# Designing a minibinder against a PNKP phosphatase domain protein

The target is a polynucleotide kinase (PNKP) phosphatase domain-containing protein from Actinomycetes.

Target sequence: MTDAVIADLDGTLVDVSSILHHVTGDERDFAAFHSASRDCPPRPEVVEAVRAAHEQGRAVLVVTSREFVWRDLTLDWLQEHDVPYDQLVMRIVGDYRPDHVVKAEMLDQLEKDGYRVVEAWEDAEDIADLWCSRGIDVHVVG

Starting binder sequence: RFLPKAILNKKKEIRKFIEKSLKEYGVDVPGDGIVITEKQVTDEFVKEFRKMNKEFMKELKKNQ

The predicted pose of the binder on its target:
């Protein structure tokens, strides 16, 4: 078992406040949102916390609801901002299930892979509640 | 806003490729979806995925 932390991406590691207009309201455009996220700044407090956890020997697990078609954009962003990570976990292309269902399955798979998740950073209230219900010490961002 | 049919068809093609590739490596496919970790991707898989994904991204740009 390896002690690990979870970091959410959009709204947690990535400050998406300037591009939320793509996905709020009646006409949602997630392709435009994800394309624009490439240029969004990090949240420095989250990136610093994740680096500190990694320096202390914890695995860093980036757990995102982004579909796998956005993998390279995501990797490029993480590299540009020097975010250390041991795993990037994404939803398969065409998986439209609610975030809390998908993220519960992501955690189940990570536990099977030998990670013990002790801490998480998350901006979405329902996902923070999910992590807390699983015994994870959650930092709500935003 | 609904995605154009061309975008949806490209996503379906990519999903079929991923499902086939994961089955070849013996990865379980639970329920309606598969979560993908870095443990489940090989260099060969990524190379082929990137070819398909490049076409998907070109189609997206046409609709922006």
């Amino acid at each position: 078992m390896t002690d690990a932390v979870i970091a959410d991406l959009d709204g947690t590691l990535v400050d998406v406040s300037s591009i939320l207009h793509h996905v709020t309201g009646d006409e949602r455009d997630f392709a435009a949102f994800h394309s624009a996220s490439r240029d969004c700044p990090p949240r420095p407090e989250v990136v610093e916390a994740v680096r500190a956890a990694h320096e202390q020997g914890r695995a860093v697990l980036v757990v995102t609801s982004r579909e796998f078609v956005w993998r390279d954009l995501t990797l490029d962003w993480l590299q540009e901002h020097d975010v250390p990570y041991d795993q990037l976990v994404m939803r398969i292309v065409g998986d439209y299930r609610p975030d809390h269902v998908v993220k519960a399955e992501m955690l189940d798979q990570l536990e099977k892979d030998g990670y013990r998740v002790v801490e998480a950073w998350e901006d979405a209230e329902d996902i923070a509640d999910l992590w807390c219900s699983r015994g994870i010490d959650v930092h709500v961002v935003g | 806003r609904f995605l154009p049919k061309a975008i949806l068809n490209k996503k379906k093609e990519i999903r079929k490729f991923i499902e086939k590739s994961l089955k070849e490596y013996g990865v379980d496919v639970p329920g309606d979806g598969i979560v993908i970790t870095e443990k489940q991707v090989t260099d060969e898989f990524v190379k082929e995925f990137r070819k398909m994904n490049k076409e998907f991204m070109k189609e997206l740009k046409k609709n922006q």

Nothing here rests on a binding measurement: every structure and every outcome is a computed prediction.

## Arg15Leu

Binder Arg15, in the first helix, lies against target Ile92 and Val93 and hydrogen-bonds to the backbone of Val93 and Gly94. What happens if it becomes leucine?

The predicted loss is large, and the mutant cannot be placed reliably on the target. Leucine's side chain donates no hydrogen bonds, which is probably what the target's loop needs here.

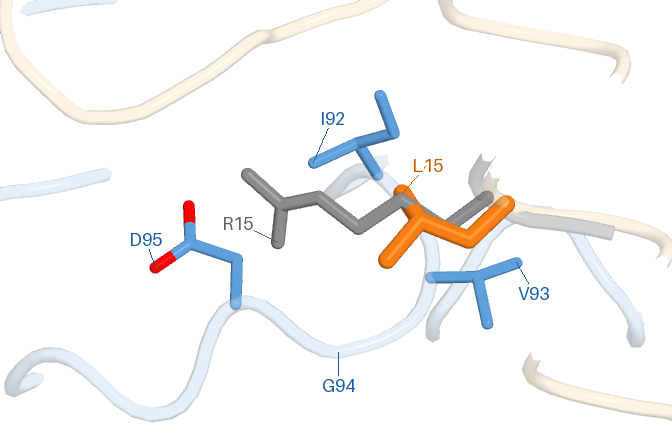
Arg15Leu, with the old side chain in gray, the new one in orange, and target Ile92, Val93, Gly94 and Asp95 in blue. In every panel, a dashed line is a polar contact in that particular model; some don't hold up in repeat predictions, and the text doesn't count them.

## Arg50Gly

In the binder's second helix, Arg50 forms a salt bridge with target Asp72 but also sits near the like charge of target Arg71. How does glycine compare?

The modelled interface deteriorates sharply. Gly50 makes no lasting contact, and although binder Lys11 gains a hydrogen bond to target Tyr96, other contacts lapse. The missing bridge to Asp72 is a likely cause, and glycine may also loosen the helix.

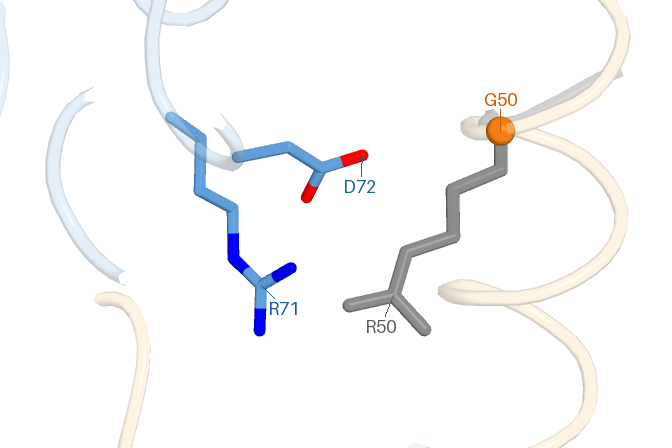
Arg50Gly beside target Arg71 and Asp72.

## Arg15Trp

Can tryptophan take over from binder Arg15 along the target loop from Ile92 to Gly94?

This substitution is computed to be highly unfavorable, and no trustworthy binding arrangement emerges. Tryptophan has a hydrogen-bond donor, but its rigid ring presumably cannot present it to the backbone as flexible arginine does.

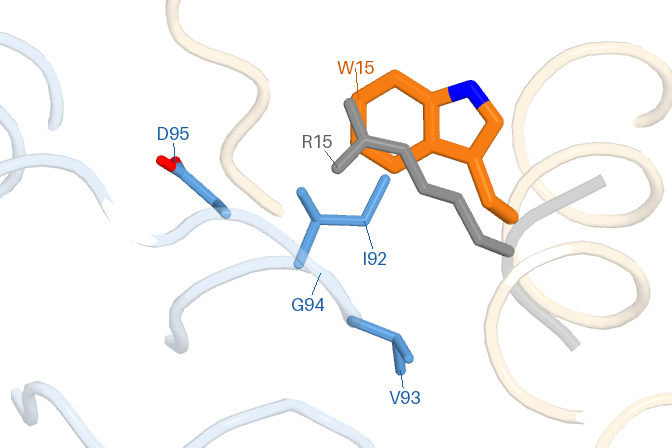
Arg15Trp with target Ile92, Val93, Gly94 and Asp95.

## Arg1Pro

The binder's first residue, Arg1, makes a salt bridge with target Glu27. What follows from putting proline there?

The prediction hardly moves, and the starting sequence remains the best design so far. Pro1 only grazes target Arg28. A salt bridge at a potentially mobile chain end seems to be worth little.

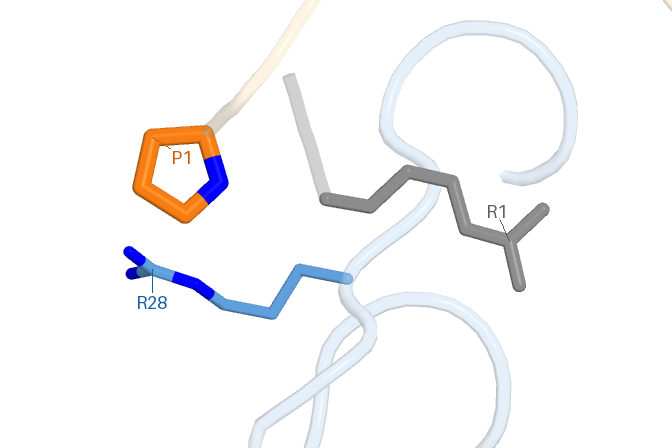
Arg1Pro near target Arg28, with the old binder laid onto the new pose.

## Gln40Ser

Binder Gln40, a loop residue, just brushes target Gln109. Does shortening it to serine matter?

It does, with a predicted loss. Ser40 has no steady partner, while contacts shift along the binder loop, including a new backbone hydrogen bond from Gly33 to target Ile92. These changes do not readily explain the result.

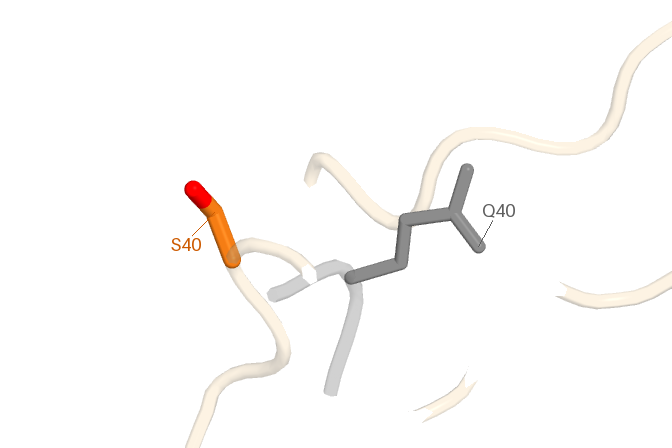
Gln40Ser, with the old binder laid onto the new pose and no target residue close enough to draw.

## Arg15Tyr

Tyrosine offers both a ring and a hydroxyl. How does it fare in place of binder Arg15, against target Ile92, Val93 and Gly94?

A large loss is predicted. Tyr15 still rests on Ile92, but the hydrogen bonds to the target backbone are gone, suggesting that nonpolar contact alone is insufficient here.

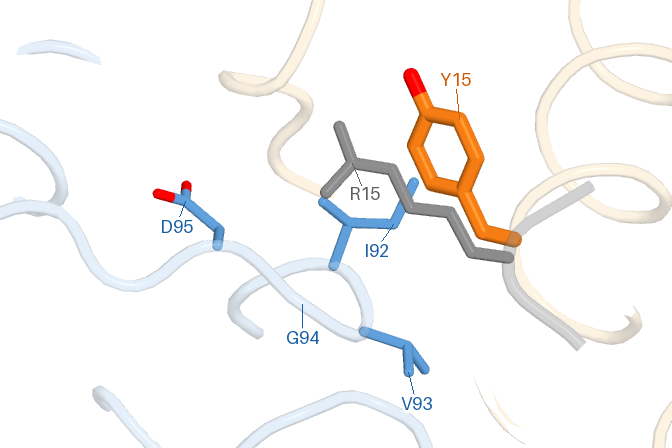
Arg15Tyr alongside target Ile92, Val93, Gly94 and Asp95.

## Thr37Arg

In the binder loop, Thr37 lightly touches target Gln87, Leu88, Val89 and Asp113. What does a long, positively charged arginine do there?

The computed effect is neutral, so the substitution is not kept. Yet Arg37 gains a salt bridge with target Asp113 and a hydrogen bond to target Gln109, and its neighbors add hydrogen bonds too. The cost of immobilizing and dehydrating arginine may cancel these additions.

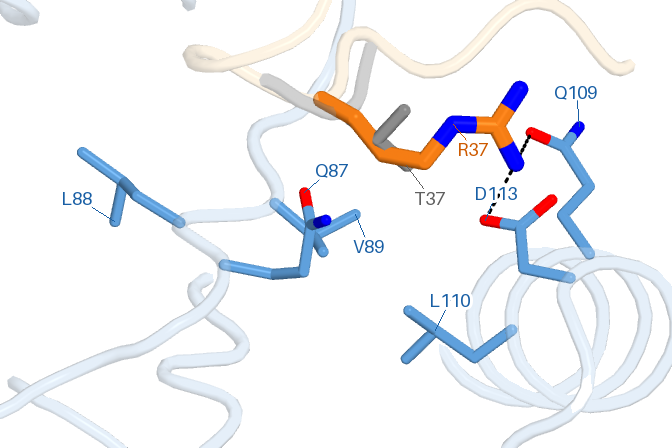
Thr37Arg among target Gln87, Leu88, Val89, Gln109, Leu110 and Asp113.

## Arg15Asn

Could asparagine, with its polar amide, supply the hydrogen bonds that binder Arg15 makes to target Val93 and Gly94?

The modelled interface deteriorates severely, leaving the binder's placement uncertain. Asparagine is probably too short. Taken with leucine, tryptophan and tyrosine, it suggests that this site depends on arginine's combination of reach, donor groups and perhaps charge.

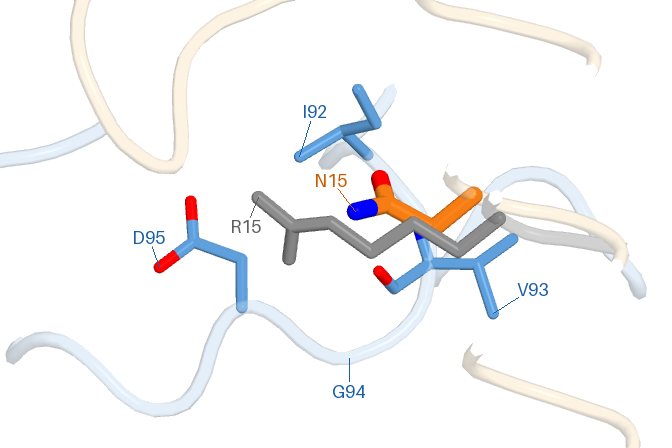
Arg15Asn shown with target Ile92, Val93, Gly94 and Asp95.

## Ile34Val

Binder Ile34, in the loop, leans on target Ile92 and shares a backbone hydrogen bond with it. What comes of trimming it by one carbon to valine?

There is a predicted gain, and this mutant becomes the best design so far, on which the next substitutions are made. Val34 keeps both interactions with Ile92, while binder Arg1 loses its bridge to target Glu27 and binder Ile14 leaves target Val93. The contacts do not account for the gain, though a smaller branched residue may fit more easily.

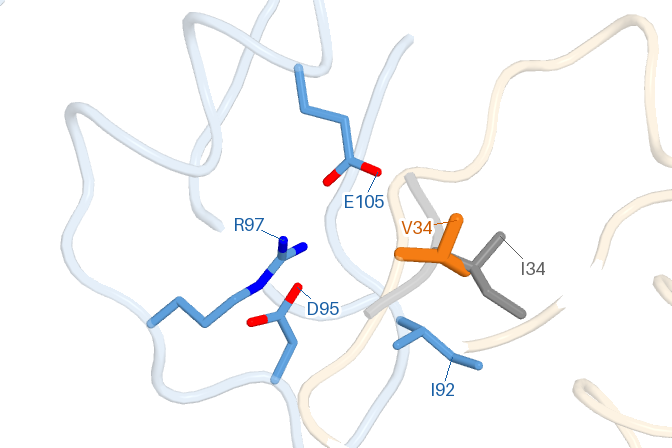
Ile34Val with target Ile92, Asp95, Arg97 and Glu105.

## Gly33Asn

Next door, binder Gly33 makes only glancing contact with target Ile92, Asp95 and Arg97. How does the loop respond to asparagine?

The change is computed to be unfavorable, even though Asn33 reaches target Glu105 and binder Val35 meets target Gln109. Glycine may allow a backbone shape or close approach that a side chain hinders.

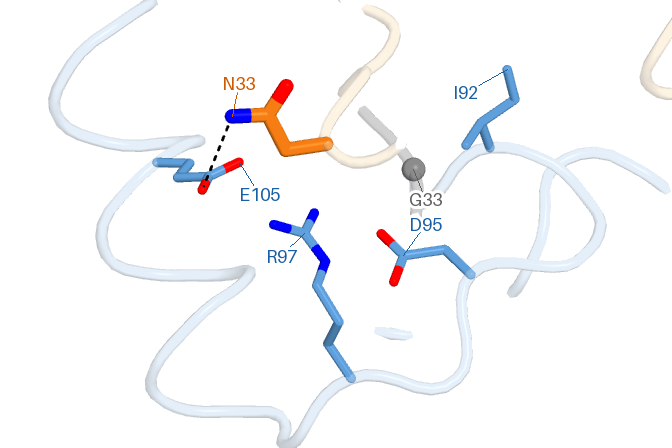
Gly33Asn near target Ile92, Asp95, Arg97 and Glu105.

## Val34Lys

Binder Val34 holds target Ile92 through both packing and a backbone hydrogen bond. What if it becomes lysine?

The result is a predicted loss, so valine stays. Lys34 retains those interactions and extends to target Asp95 and Arg97, but binder Asp32 parts from Arg97 and binder Ile18 from target Phe68. A long, charged chain apparently disturbs a site better suited to a compact one.

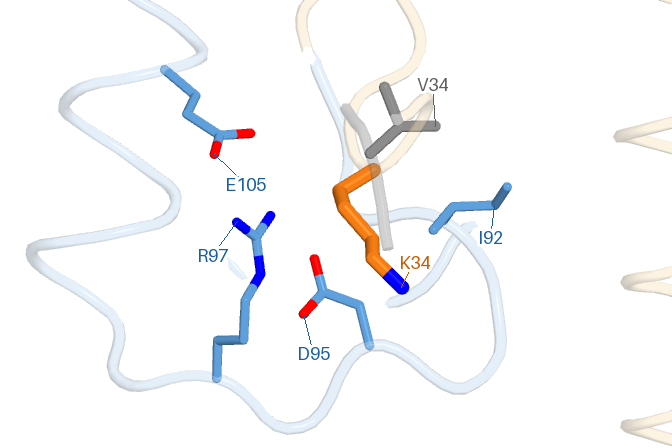
Val34Lys beside target Ile92, Asp95, Arg97 and Glu105.

## Val35Met

Binder Val35 nestles against target Val89, Glu105 and Met106. How does the longer methionine behave in this loop position?

The modelled interface deteriorates. Met35 instead contacts target Phe68 and Ile92 and forms a backbone hydrogen bond with target Met90. Those are the usual partners of binder Ile36, so the loop may be shifting to accommodate a side chain too long for valine's site.

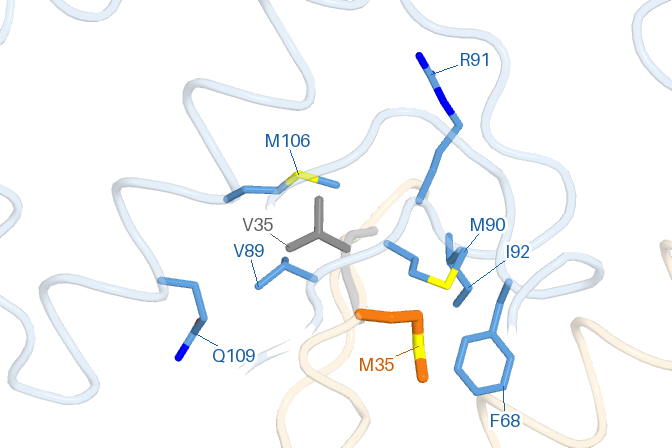
Val35Met among target Phe68, Val89, Met90, Arg91, Ile92, Met106 and Gln109.

## Arg50Glu

Binder Arg50 faces both target Asp72, its salt-bridge partner, and the positive target Arg71. Which way does reversing its charge with glutamate tip the balance?

It tips toward a large predicted loss. Glu50 lies against Asp72, putting like charges together, and makes no bridge with Arg71. Since glycine also fares badly, losing the attraction to Asp72 probably matters in addition to any repulsion.

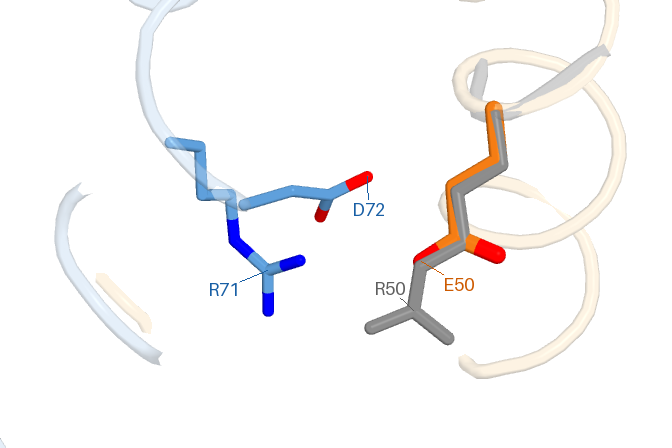
Arg50Glu with target Arg71 and Asp72.

## Phe56Val

On the binder's second helix, Phe56 covers target Val69. Can valine, also nonpolar, do the same job?

The substitution is computed to be strongly unfavorable. Val56 has no stable contact with the target, and although binder Met57 now meets Val69, binder Glu38 loses its salt bridge with target Arg71. Valine likely lacks the necessary reach, and it is also less suited to a helix.

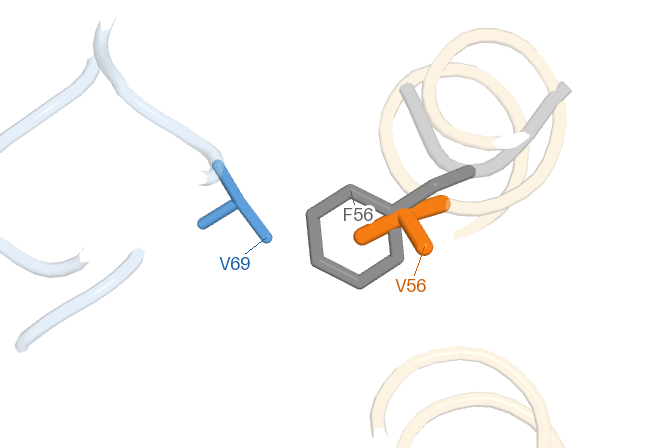
Phe56Val next to target Val69.

## Gln40Met

In the best design so far, binder Gln40 has no consistent target contact. What does methionine, similar in length but nonpolar, bring to this loop position?

The modelled interface improves, and the mutant carrying both Ile34Val and Gln40Met is now the best design so far. Met40 settles against target Gln109, while binder Ile14 regains target Val93 and binder Glu38 meets target Gln87. Methionine plausibly steadies the loop through packing that polar glutamine and short serine do not sustain.

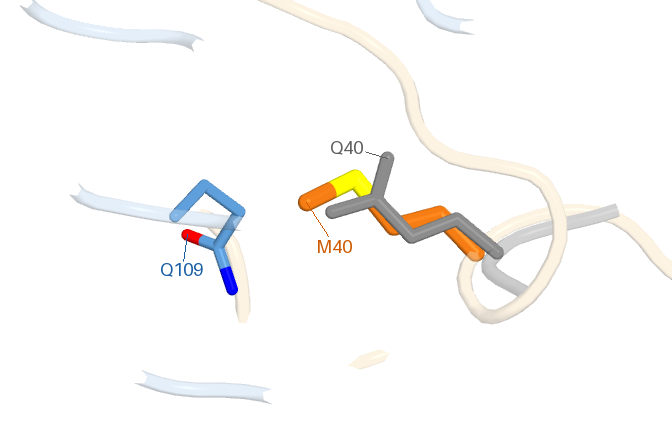
Gln40Met beside target Gln109.

## Val46Leu

Binder Val46, in the second helix, skims target Arg71. What is the effect of extending it to leucine?

Neither gain nor loss is predicted, and valine is retained. Leu46 contacts target Phe68 and Arg71, but binder Val41 gives up Phe68, so one contact may simply replace another.

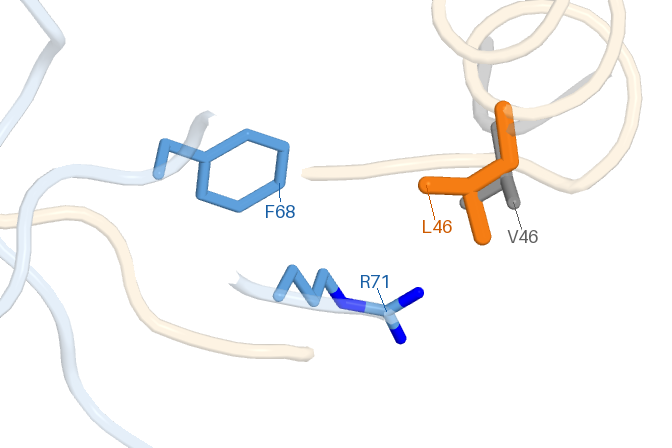
Val46Leu with target Phe68 and Arg71.

## Phe45Leu

Binder Phe45, on the same helix, sits against target Phe68. What happens when leucine replaces its ring?

The modelled interface is about as good as before, and the substitution is not carried forward. Leu45 still touches Phe68, and binder Glu38 adds a hydrogen bond to the backbone of target Leu88. Nonpolar bulk seems to be enough here.

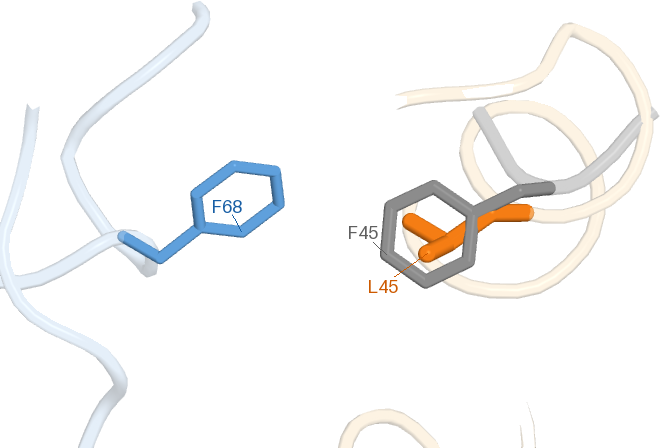
Phe45Leu beside target Phe68.

## Ile34Val and Gln40Met together

The best design overall carries Ile34Val and Gln40Met, a large predicted gain over the start, and its interface is modelled with confidence.

Final binder sequence: RFLPKAILNKKKEIRKFIEKSLKEYGVDVPGDGVVITEKMVTDEFVKEFRKMNKEFMKELKKNQ

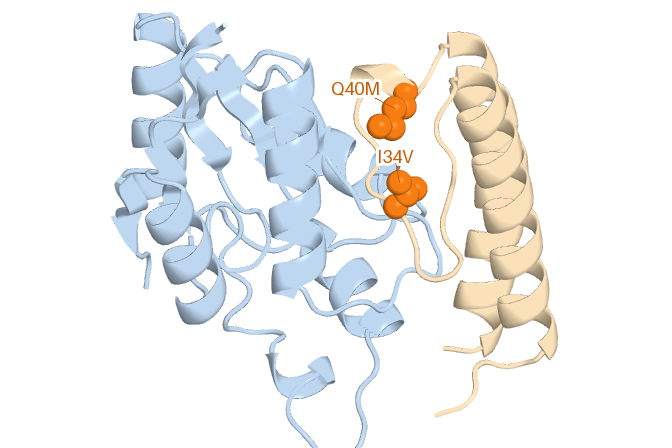
The final complex, with the target in pale blue, the binder in pale orange, and the Ile34Val and Gln40Met side chains as orange spheres.

## What this target wants from a binder

The predictions most strongly favor keeping binder Arg15, which hydrogen-bonds to the backbone of target Val93 and Gly94; binder Arg50, which pairs with target Asp72; and bulky binder Phe56, which reaches target Val69. Every replacement tried at these positions brings a large predicted loss.

In the binder loop, positions 34 and 36 pair backbone to backbone with target Ile92 and Met90. Here the models favor glycine at 33, compact valines at 34 and 35, and a long nonpolar methionine at 40 against target Gln109. They argue against enlarging positions 33 to 35 or shortening 40 to serine.

Binder Ile18, Ile36, Val41, Phe45 and Phe49 give target Phe68 nonpolar surroundings, with leucine tolerated at 45 and 46. Removing the salt bridge at binder position 1 or adding one at 37 makes little computed difference, so an extra contact alone is a poor reason to expect tighter binding.